# Fitting a helical minibinder to exposed backbone and loops

How can a helix grip a surface that mixes aromatic rings, charged side chains and exposed backbone? Polar groups give up water when they are covered, so a binder must offer them new partners while also fitting the nonpolar parts. That is the problem at this site on a Ca-activated chloride channel family protein from Pseudomonadota.

Target sequence, possibly a single domain: MASQPIEVTEPEVTVAAPAQVRIGDPIPVTWTGTVSGNDYVTIVPLGTAEGTRESHFRVRDKQEDTLSAPSQTGLYEVRYVLDEGDRTLARTQVEVLAEDAALQSGATLEAPERAAAGSTVEIGWSVAERSADQRITIARADQAIFTWASAVKIEGEGPVSLTLPDDPGAYEIRFLDLTAQDVLARKTIAVE

Starting binder: MTENEMLSVMYDLINEYRQKRDKSGLSEKDKKLLKILKSMFEEFEKKYDSEKAKIIYEEFKKLL

The predicted pose of the binder on its target:
Amino acid sequence: MASQPIEVTEPEVTVAAPAQVRIGDPIPVTWTGTVSGNDYVTIVPLGTAEGTRESHFRVRDKQEDTLSAPSQTGLYEVRYVLDEGDRTLARTQVEVLAEDAALQSGATLEAPERAAAGSTVEIGWSVAERSADQRITIARADQAIFTWASAVKIEGEGPVSLTLPDDPGAYEIRFLDLTAQDVLARKTIAVE
Amino acid sequence: MTENEMLSVMYDLINEYRQKRDKSGLSEKDKKLLKILKSMFEEFEKKYDSEKAKIIYEEFKKLL
């Protein structure tokens, strides 16, 4: 007796995380299409058996949360897992790098959330691949991307010193690649 | 001079004149120099015939 297939519409779940993180970094995760608030998101080594739950959180009524990066380098998988039956509904790959590694998929910025007008602040940065001209800039939040009030060209390693505008307001620190004509990272800053 | 080197110079010029315009205004001498730069940017766009060249030329035109 042949069984008749049941036509089932698969849940449309997505999950996203940075392609690379360093040991000890927080891993911001976003998702869509929550099936149940008891579903969980976990990170496990790539190829780990389905249903394995390590560091995790329950999705609840959220659409974003944070995992802690694993303590060992290598390829990992972030999985959205259906609570009932432990079936992975979505997955994305994350490479965990050493603490001092540059990130491949983009740049990072470390900057204060606010600072005094006209002051000079230290901006931490990392980038996976250097180019002929990369800059850390500050511009008004609504200002065209490749314009700035102040800019510092990346010439070596270590933090850069960026002088903030004299006019208080909402600004954005932008890590720009002028060679690629791309924005590598952005972070808002309140100039007070 | 390579395309990348020209892009760097052009971004610097665009931001230099934009900041001057916003802070104190452009002099008649500045406006004449911008017309010369316009011809330079047009020649750069034609020489490289690239998306990068088109993008930076559009940014320059916002000064005019």

All structures and binding effects here come from computation, not experiment.

In the binder's first helix, Ser8 hydrogen-bonds to target Asp133, Asp12 pairs with target Arg135, and Tyr11, Asn15, Arg18 and Gln19 line the loop around target Trp148. The third helix meets target Gln181. Each variant is made from the best design so far, called the reference, and compared with it.

## N4E

What does a longer, charged side chain do at binder Asn4 in the first helix?

Prediction: N4E scores above the starting design and becomes the reference. Glu4 keeps asparagine's contact with target Thr179 and also reaches target Ala132, although binder Ile55 loses its packing against target Gln181. Either reach or charge may account for the gain.

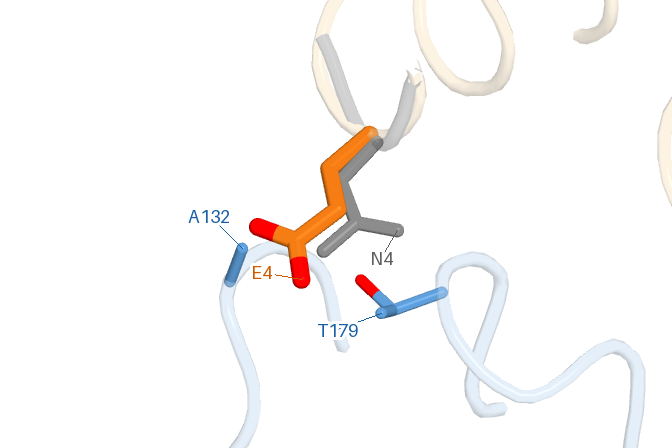
N4E beside target Ala132 and Thr179, with the old side chain gray, the new one orange and target residues blue. Here and below, any dashes link polar atoms that lie close in one sampled model; only those that persist from model to model count as bonds in the text.

## Y11L

Can leucine stand in for Tyr11, midway along the binder's first helix?

Prediction: Y11L is expected to hurt badly, and yields no reliable binding pose. Tyrosine lies against target Phe146, Leu178 and Gln181 and hydrogen-bonds to the last. Leucine remains hydrophobic, so the missing ring or hydroxyl is a likely cause.

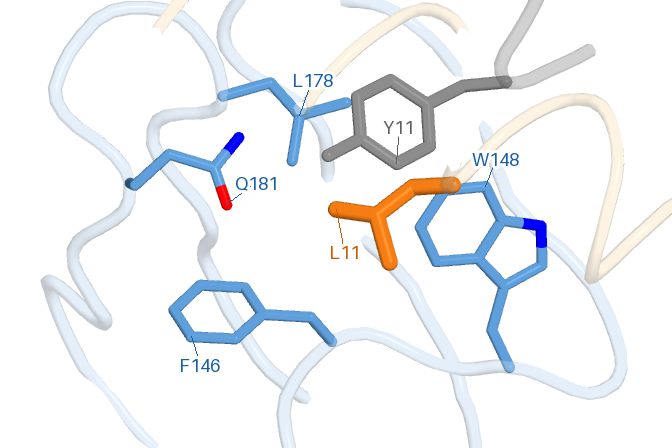
Y11L with target Phe146, Trp148, Leu178 and Gln181.

## Y11V

How does compact, branched valine fare at the same position?

Prediction: Y11V also scores far below the reference, with its placement uncertain. Valine probably cannot span from target Phe146 to Leu178, and its side chain cannot hydrogen-bond to target Gln181. The binder keeps Tyr11.

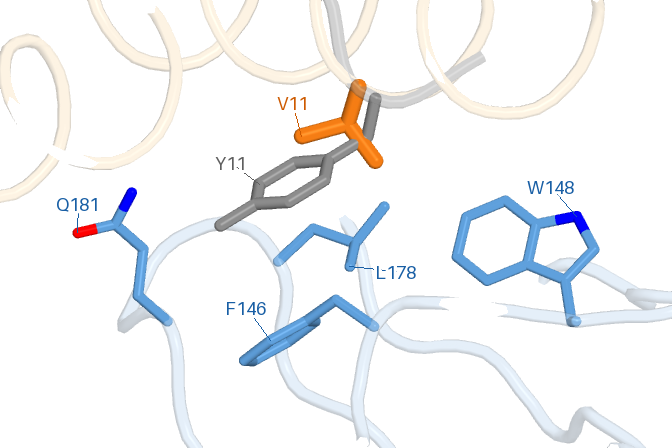
Y11V laid onto the reference pose, with target Phe146, Trp148, Leu178 and Gln181.

## I56A

What follows from trimming Ile56, in the binder's third helix, to alanine?

Prediction: I56A is predicted to destabilize the complex severely, leaving no dependable pose. Isoleucine only grazes target Gln181, so interface contacts explain little. Its bulk may instead support the binder's own helical bundle.

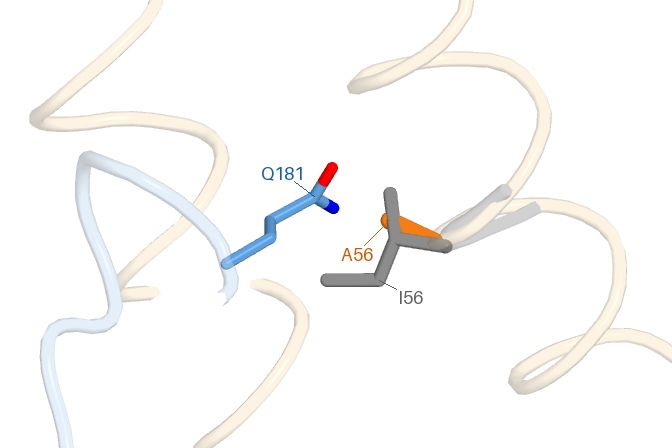
I56A laid onto the reference pose, near target Gln181.

## R18K/K52D/I55A

What if binder Arg18 becomes lysine while, in the third helix, Lys52 becomes aspartate and Ile55 alanine?

Prediction: R18K/K52D/I55A is predicted to impair binding greatly, and no clear pose emerges. In the reference, Arg18 hydrogen-bonds to target Thr147, Lys52 bonds to the backbone of target Thr179 and rests on target Ala180 and Gln181, and Ile55 brushes that glutamine. Aspartate reverses lysine's charge and shortens its reach, but no change can be blamed separately.

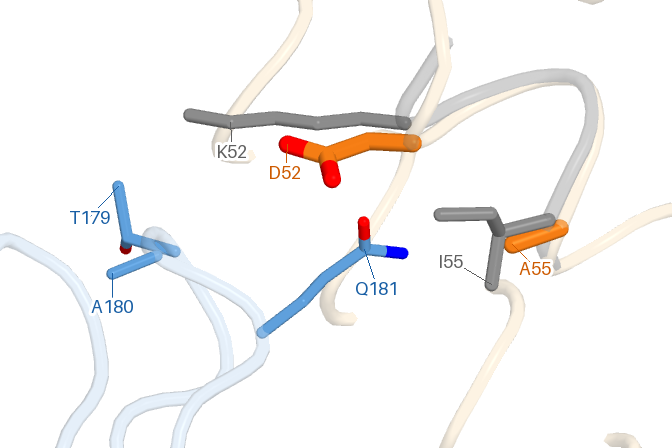
K52D and I55A laid onto the reference pose, with target Thr179, Ala180 and Gln181.

## E4Y

Does an aromatic ring suit the place held by binder Glu4?

Prediction: E4Y scores far below the reference and cannot be placed with confidence. Glutamate fits against target Ala132 and Thr179. Tyrosine may be too bulky there, or the lost charge may matter.

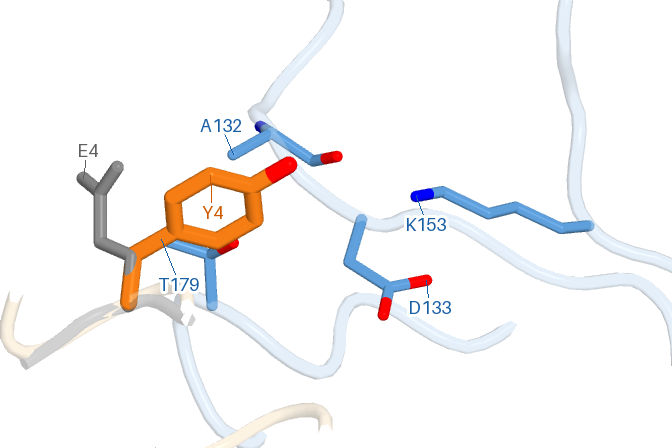
E4Y laid onto the reference pose, with target Ala132, Asp133, Lys153 and Thr179.

## D12N

What happens when Asp12, in the binder's first helix, becomes its neutral amide?

Prediction: D12N is predicted to destabilize the complex sharply, with no trustworthy pose. Aspartate forms a salt bridge with target Arg135. Because asparagine has nearly the same shape, the comparison suggests that the charge itself matters.

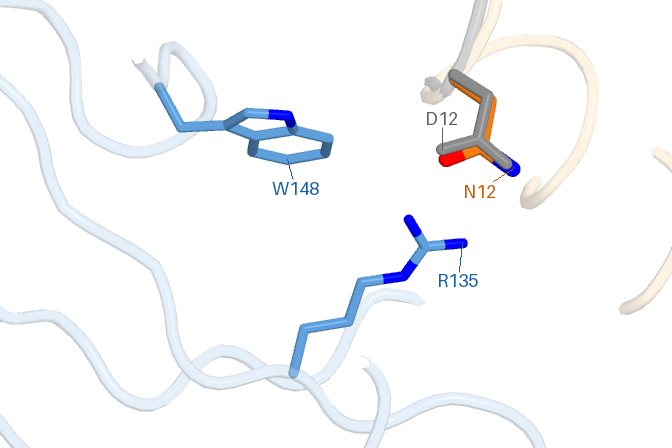
D12N laid onto the reference pose, with target Arg135 and Trp148.

## E4D/R18K/K52D

How does the binder fare with aspartate at positions 4 and 52 and lysine at 18?

Prediction: E4D/R18K/K52D is expected to hurt greatly, and the pose is unresolved. The shorter side chains may lose contact with target Ala132, Thr147 and Thr179. R18K/K52D recurs here with binder Ile55 intact, which casts suspicion on that pair without isolating it.

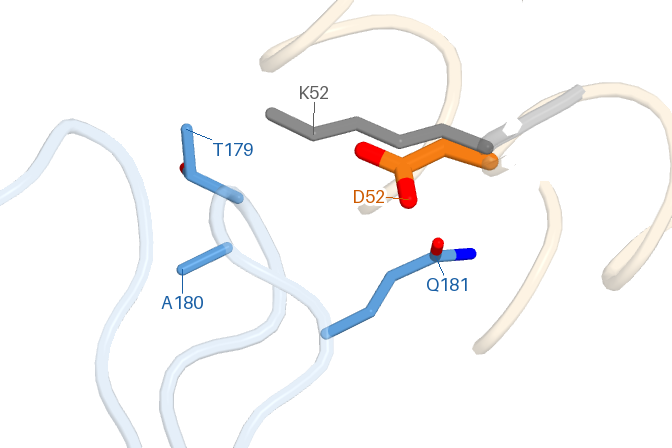
K52D laid onto the reference pose, with target Thr179, Ala180 and Gln181.

## D12W/Q19Y/I55Q

What comes of aromatic rings at binder positions 12 and 19, with glutamine at 55?

Prediction: D12W/Q19Y/I55Q scores far below the reference and lacks a credible pose. It removes both the aspartate paired with target Arg135 and the glutamine bonded to the backbone of target Trp148. Given D12N, losing the charge could be enough, though the other changes may contribute.

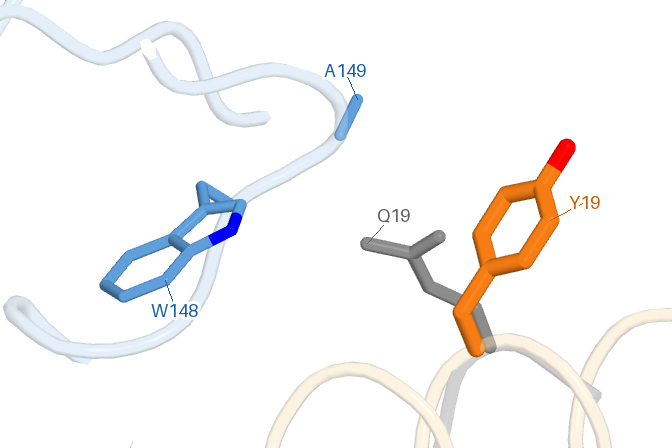
Q19Y laid onto the reference pose, with target Trp148 and Ala149.

## N15M

Can flexible, nonpolar methionine replace Asn15 in the binder's first helix?

Prediction: N15M is predicted to impair binding severely, leaving the binder's position in doubt. Asparagine hydrogen-bonds to the backbone of target Phe146 and Trp148 and leans on the tryptophan. Methionine could supply packing but would probably leave those backbone groups unsatisfied.

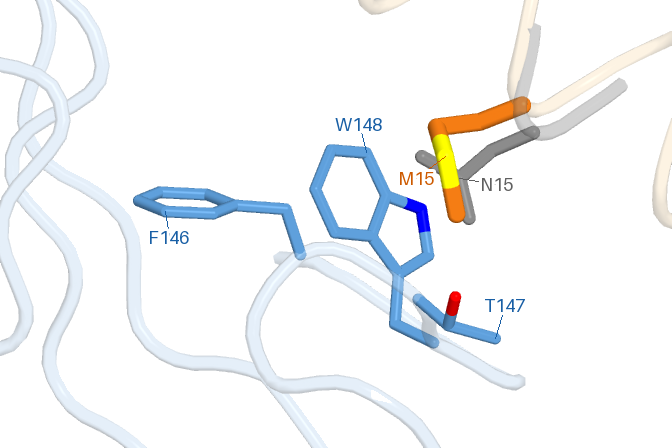
N15M laid onto the reference pose, with target Phe146, Thr147 and Trp148.

## Q19N/K35E/E51H

What about a change in each binder helix: Gln19 to asparagine, Lys35 to glutamate and Glu51 to histidine?

Prediction: Q19N/K35E/E51H is predicted to improve binding, and these changes join N4E in the reference. The shorter Asn19 keeps the bond to target Trp148's backbone and also bonds to that of target Ala149. Position 35 has no lasting target contact before or after.

Whereas Glu51 has no steady partner, His51 hydrogen-bonds to target Thr14 and Thr30 and lies across the strands bearing them, also touching target Val15, Ala16, Trp31 and Thr32. Binder Ile55 now meets target Thr30, Trp31 and Thr32. A flat, polar ring plausibly suits threonines, which offer both methyl and hydroxyl groups, but the credit belongs to the combination.

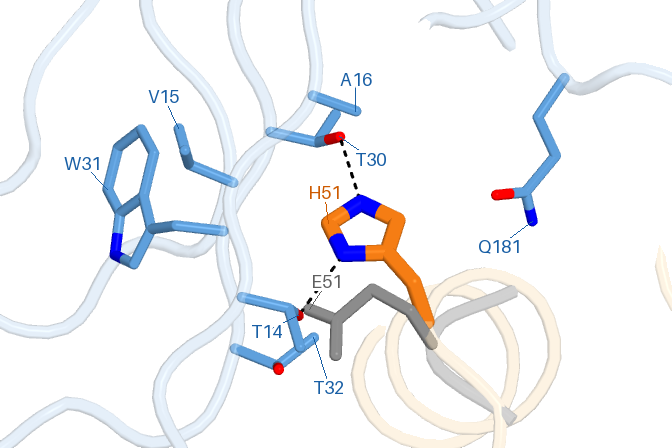
E51H with the old binder laid onto the new pose, showing target Thr14, Val15, Ala16, Thr30, Trp31 and Thr32.

## L13I

Does it matter if Leu13, in the binder's first helix, becomes its isomer isoleucine?

Prediction: L13I scores far below the new reference. Neither residue steadily touches the target, so contacts give no explanation. Branching nearer the backbone may disturb the helix or its packing within the binder.

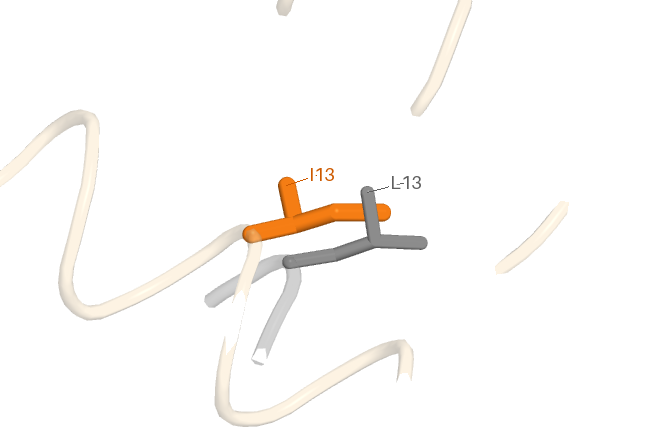
L13I, with no target residue near enough to draw.

## E4N

With the other changes in place, how does binder Glu4 compare with the original asparagine?

Prediction: E4N is expected to hurt, so Glu4 stays. Both residues now touch only target Thr179, and contacts do not explain the difference. The result agrees with N4E and suggests that glutamate's advantage does not depend on touching target Ala132.

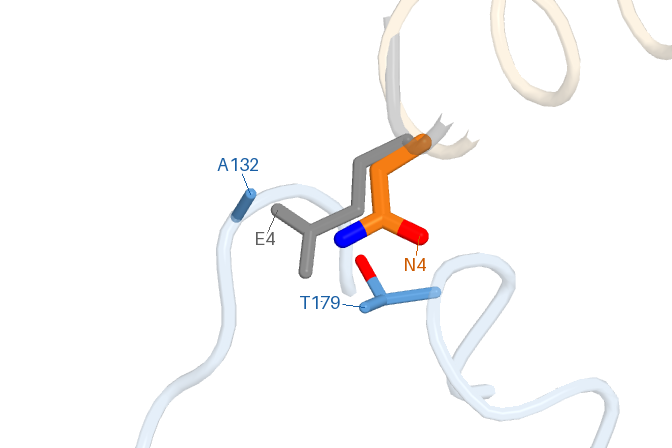
E4N beside target Ala132 and Thr179.

## D12N/N15L/H51F

What if the binder's face becomes less polar, with asparagine at 12, leucine at 15 and phenylalanine at 51?

Prediction: D12N/N15L/H51F is predicted to destabilize the complex greatly, with no settled pose. The new side chains cannot reproduce the salt bridge to target Arg135, the backbone bonds to target Phe146 and Trp148, or the bonds to target Thr14 and Thr30. Since D12N alone is costly, this says little about H51F itself.

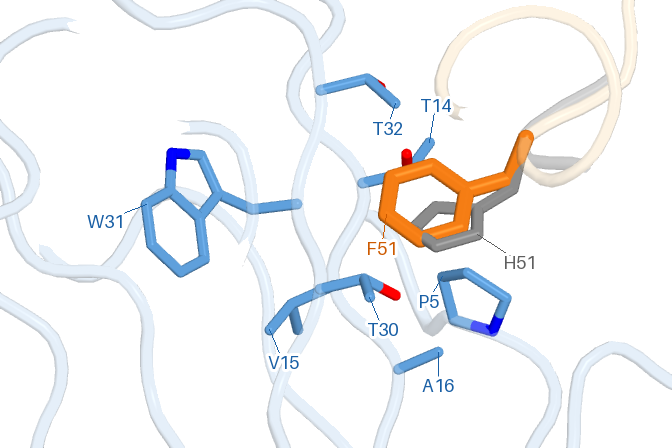
H51F laid onto the reference pose, with target Thr14, Val15, Ala16, Thr30, Trp31 and Thr32.

## E59S

What does small, neutral serine do in place of Glu59 in the binder's third helix?

Prediction: E59S is predicted to stabilize the complex greatly and enters the reference. Both side chains merely skim target Gln63, so direct contacts do not account for the gain. Removing a charge from the rim may lower the cost of shedding water or let the helix settle better.

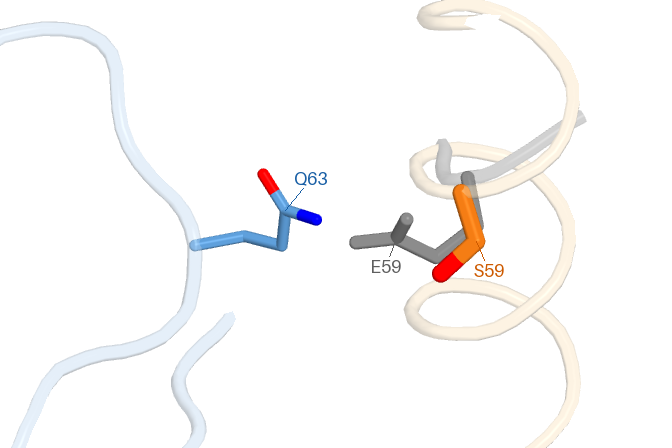
E59S near target Gln63.

## K54R

How does arginine compare with Lys54 in the binder's third helix?

Prediction: K54R scores below the reference and is not kept. Arginine retains lysine's packing against target Thr32 and adds a hydrogen bond to it, while binder Tyr11 gains packing against target Gln181. These additions do not explain the loss, and they show that extra contacts need not mean better predicted binding.

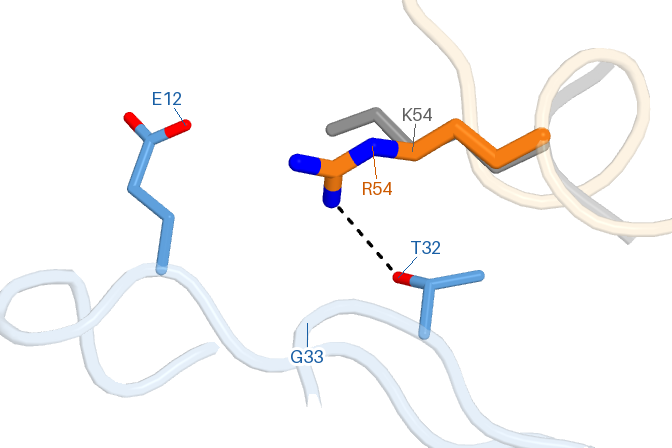
K54R with target Glu12, Thr32 and Gly33.

## M10L

Can leucine take over from Met10 in the binder's first helix?

Prediction: M10L is predicted to impair binding strongly. Neither residue holds a target contact, yet binder His51 loses its packing against target Thr32. The branched side chain may shift how the helices sit together, passing the effect on to the interface.

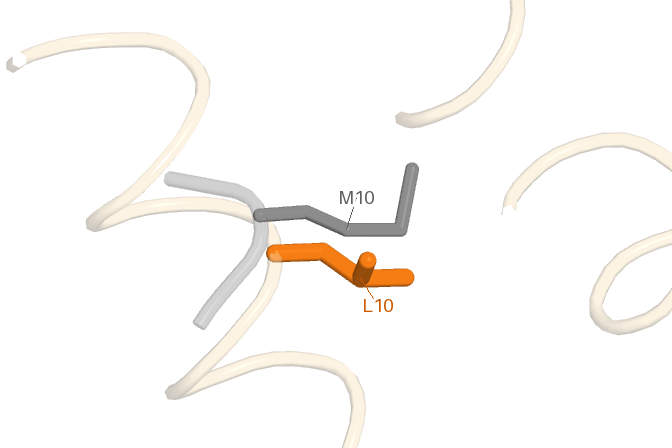
M10L, with no target residue close enough to show.

## T2S

What is the effect of serine at Thr2, in the loop that begins the binder?

Prediction: T2S scores about level with the reference, which keeps Thr2. Neither residue steadily engages the target, so the missing methyl group appears to matter little.

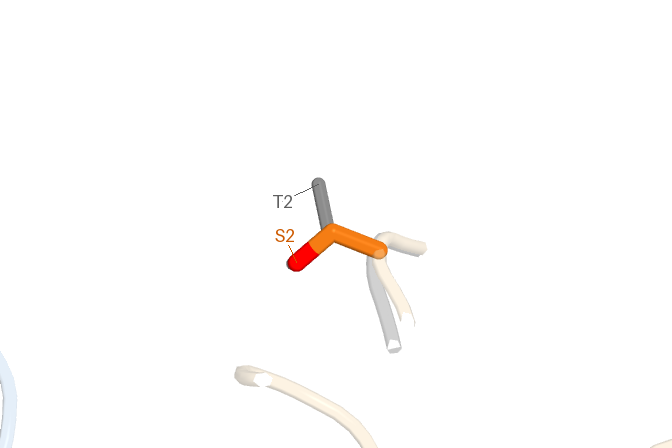
T2S, with no target residue within drawing range.

## The resulting design

The best design is N4E/Q19N/K35E/E51H/E59S, which scores far above the start and has a confidently modelled interface.

Final binder: MTEEEMLSVMYDLINEYRNKRDKSGLSEKDKKLLEILKSMFEEFEKKYDSHKAKIIYESFKKLL

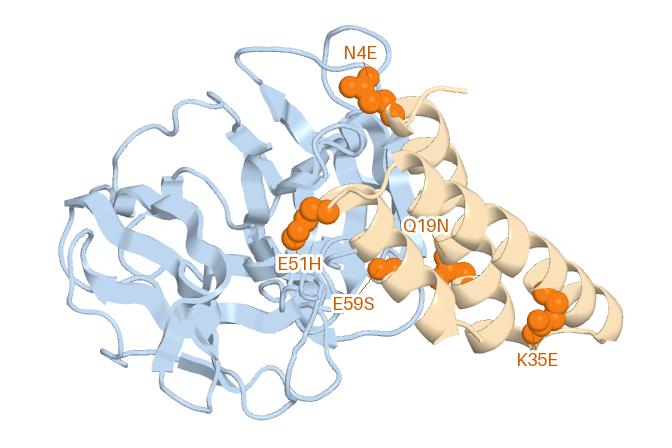
The final complex, with the target pale blue, the binder pale orange and side chains that differ from the start as orange spheres.

## What this target wants

On the binder's first helix, the predictions favor tyrosine at 11, with its ring against target Phe146 and Leu178 and a hydrogen bond to target Gln181. They favor a negative charge at 12 for target Arg135, a small amide at 15 for the backbone of target Phe146 and Trp148, and glutamate at 4 beside target Thr179. Binder Ser8, Arg18 and Asn19 add hydrogen bonds, though none is tested alone.

On the third helix, the favored design lays His51 across the strands around target Thr14 and Thr30, bonds Lys52 to target Thr179's backbone and sets Ile55 against target Thr30 and Thr32. Evidence for these positions comes only from combined changes. Single changes favor serine over glutamate at 59 and lysine over arginine at 54.

The predictions argue against aliphatic replacements for binder Tyr11, neutralizing Asp12, making Asn15 nonpolar or putting tyrosine at 4. They also favor keeping binder Met10, Leu13 and Ile56, which have little or no contact with the target but may hold the helices in position to meet it.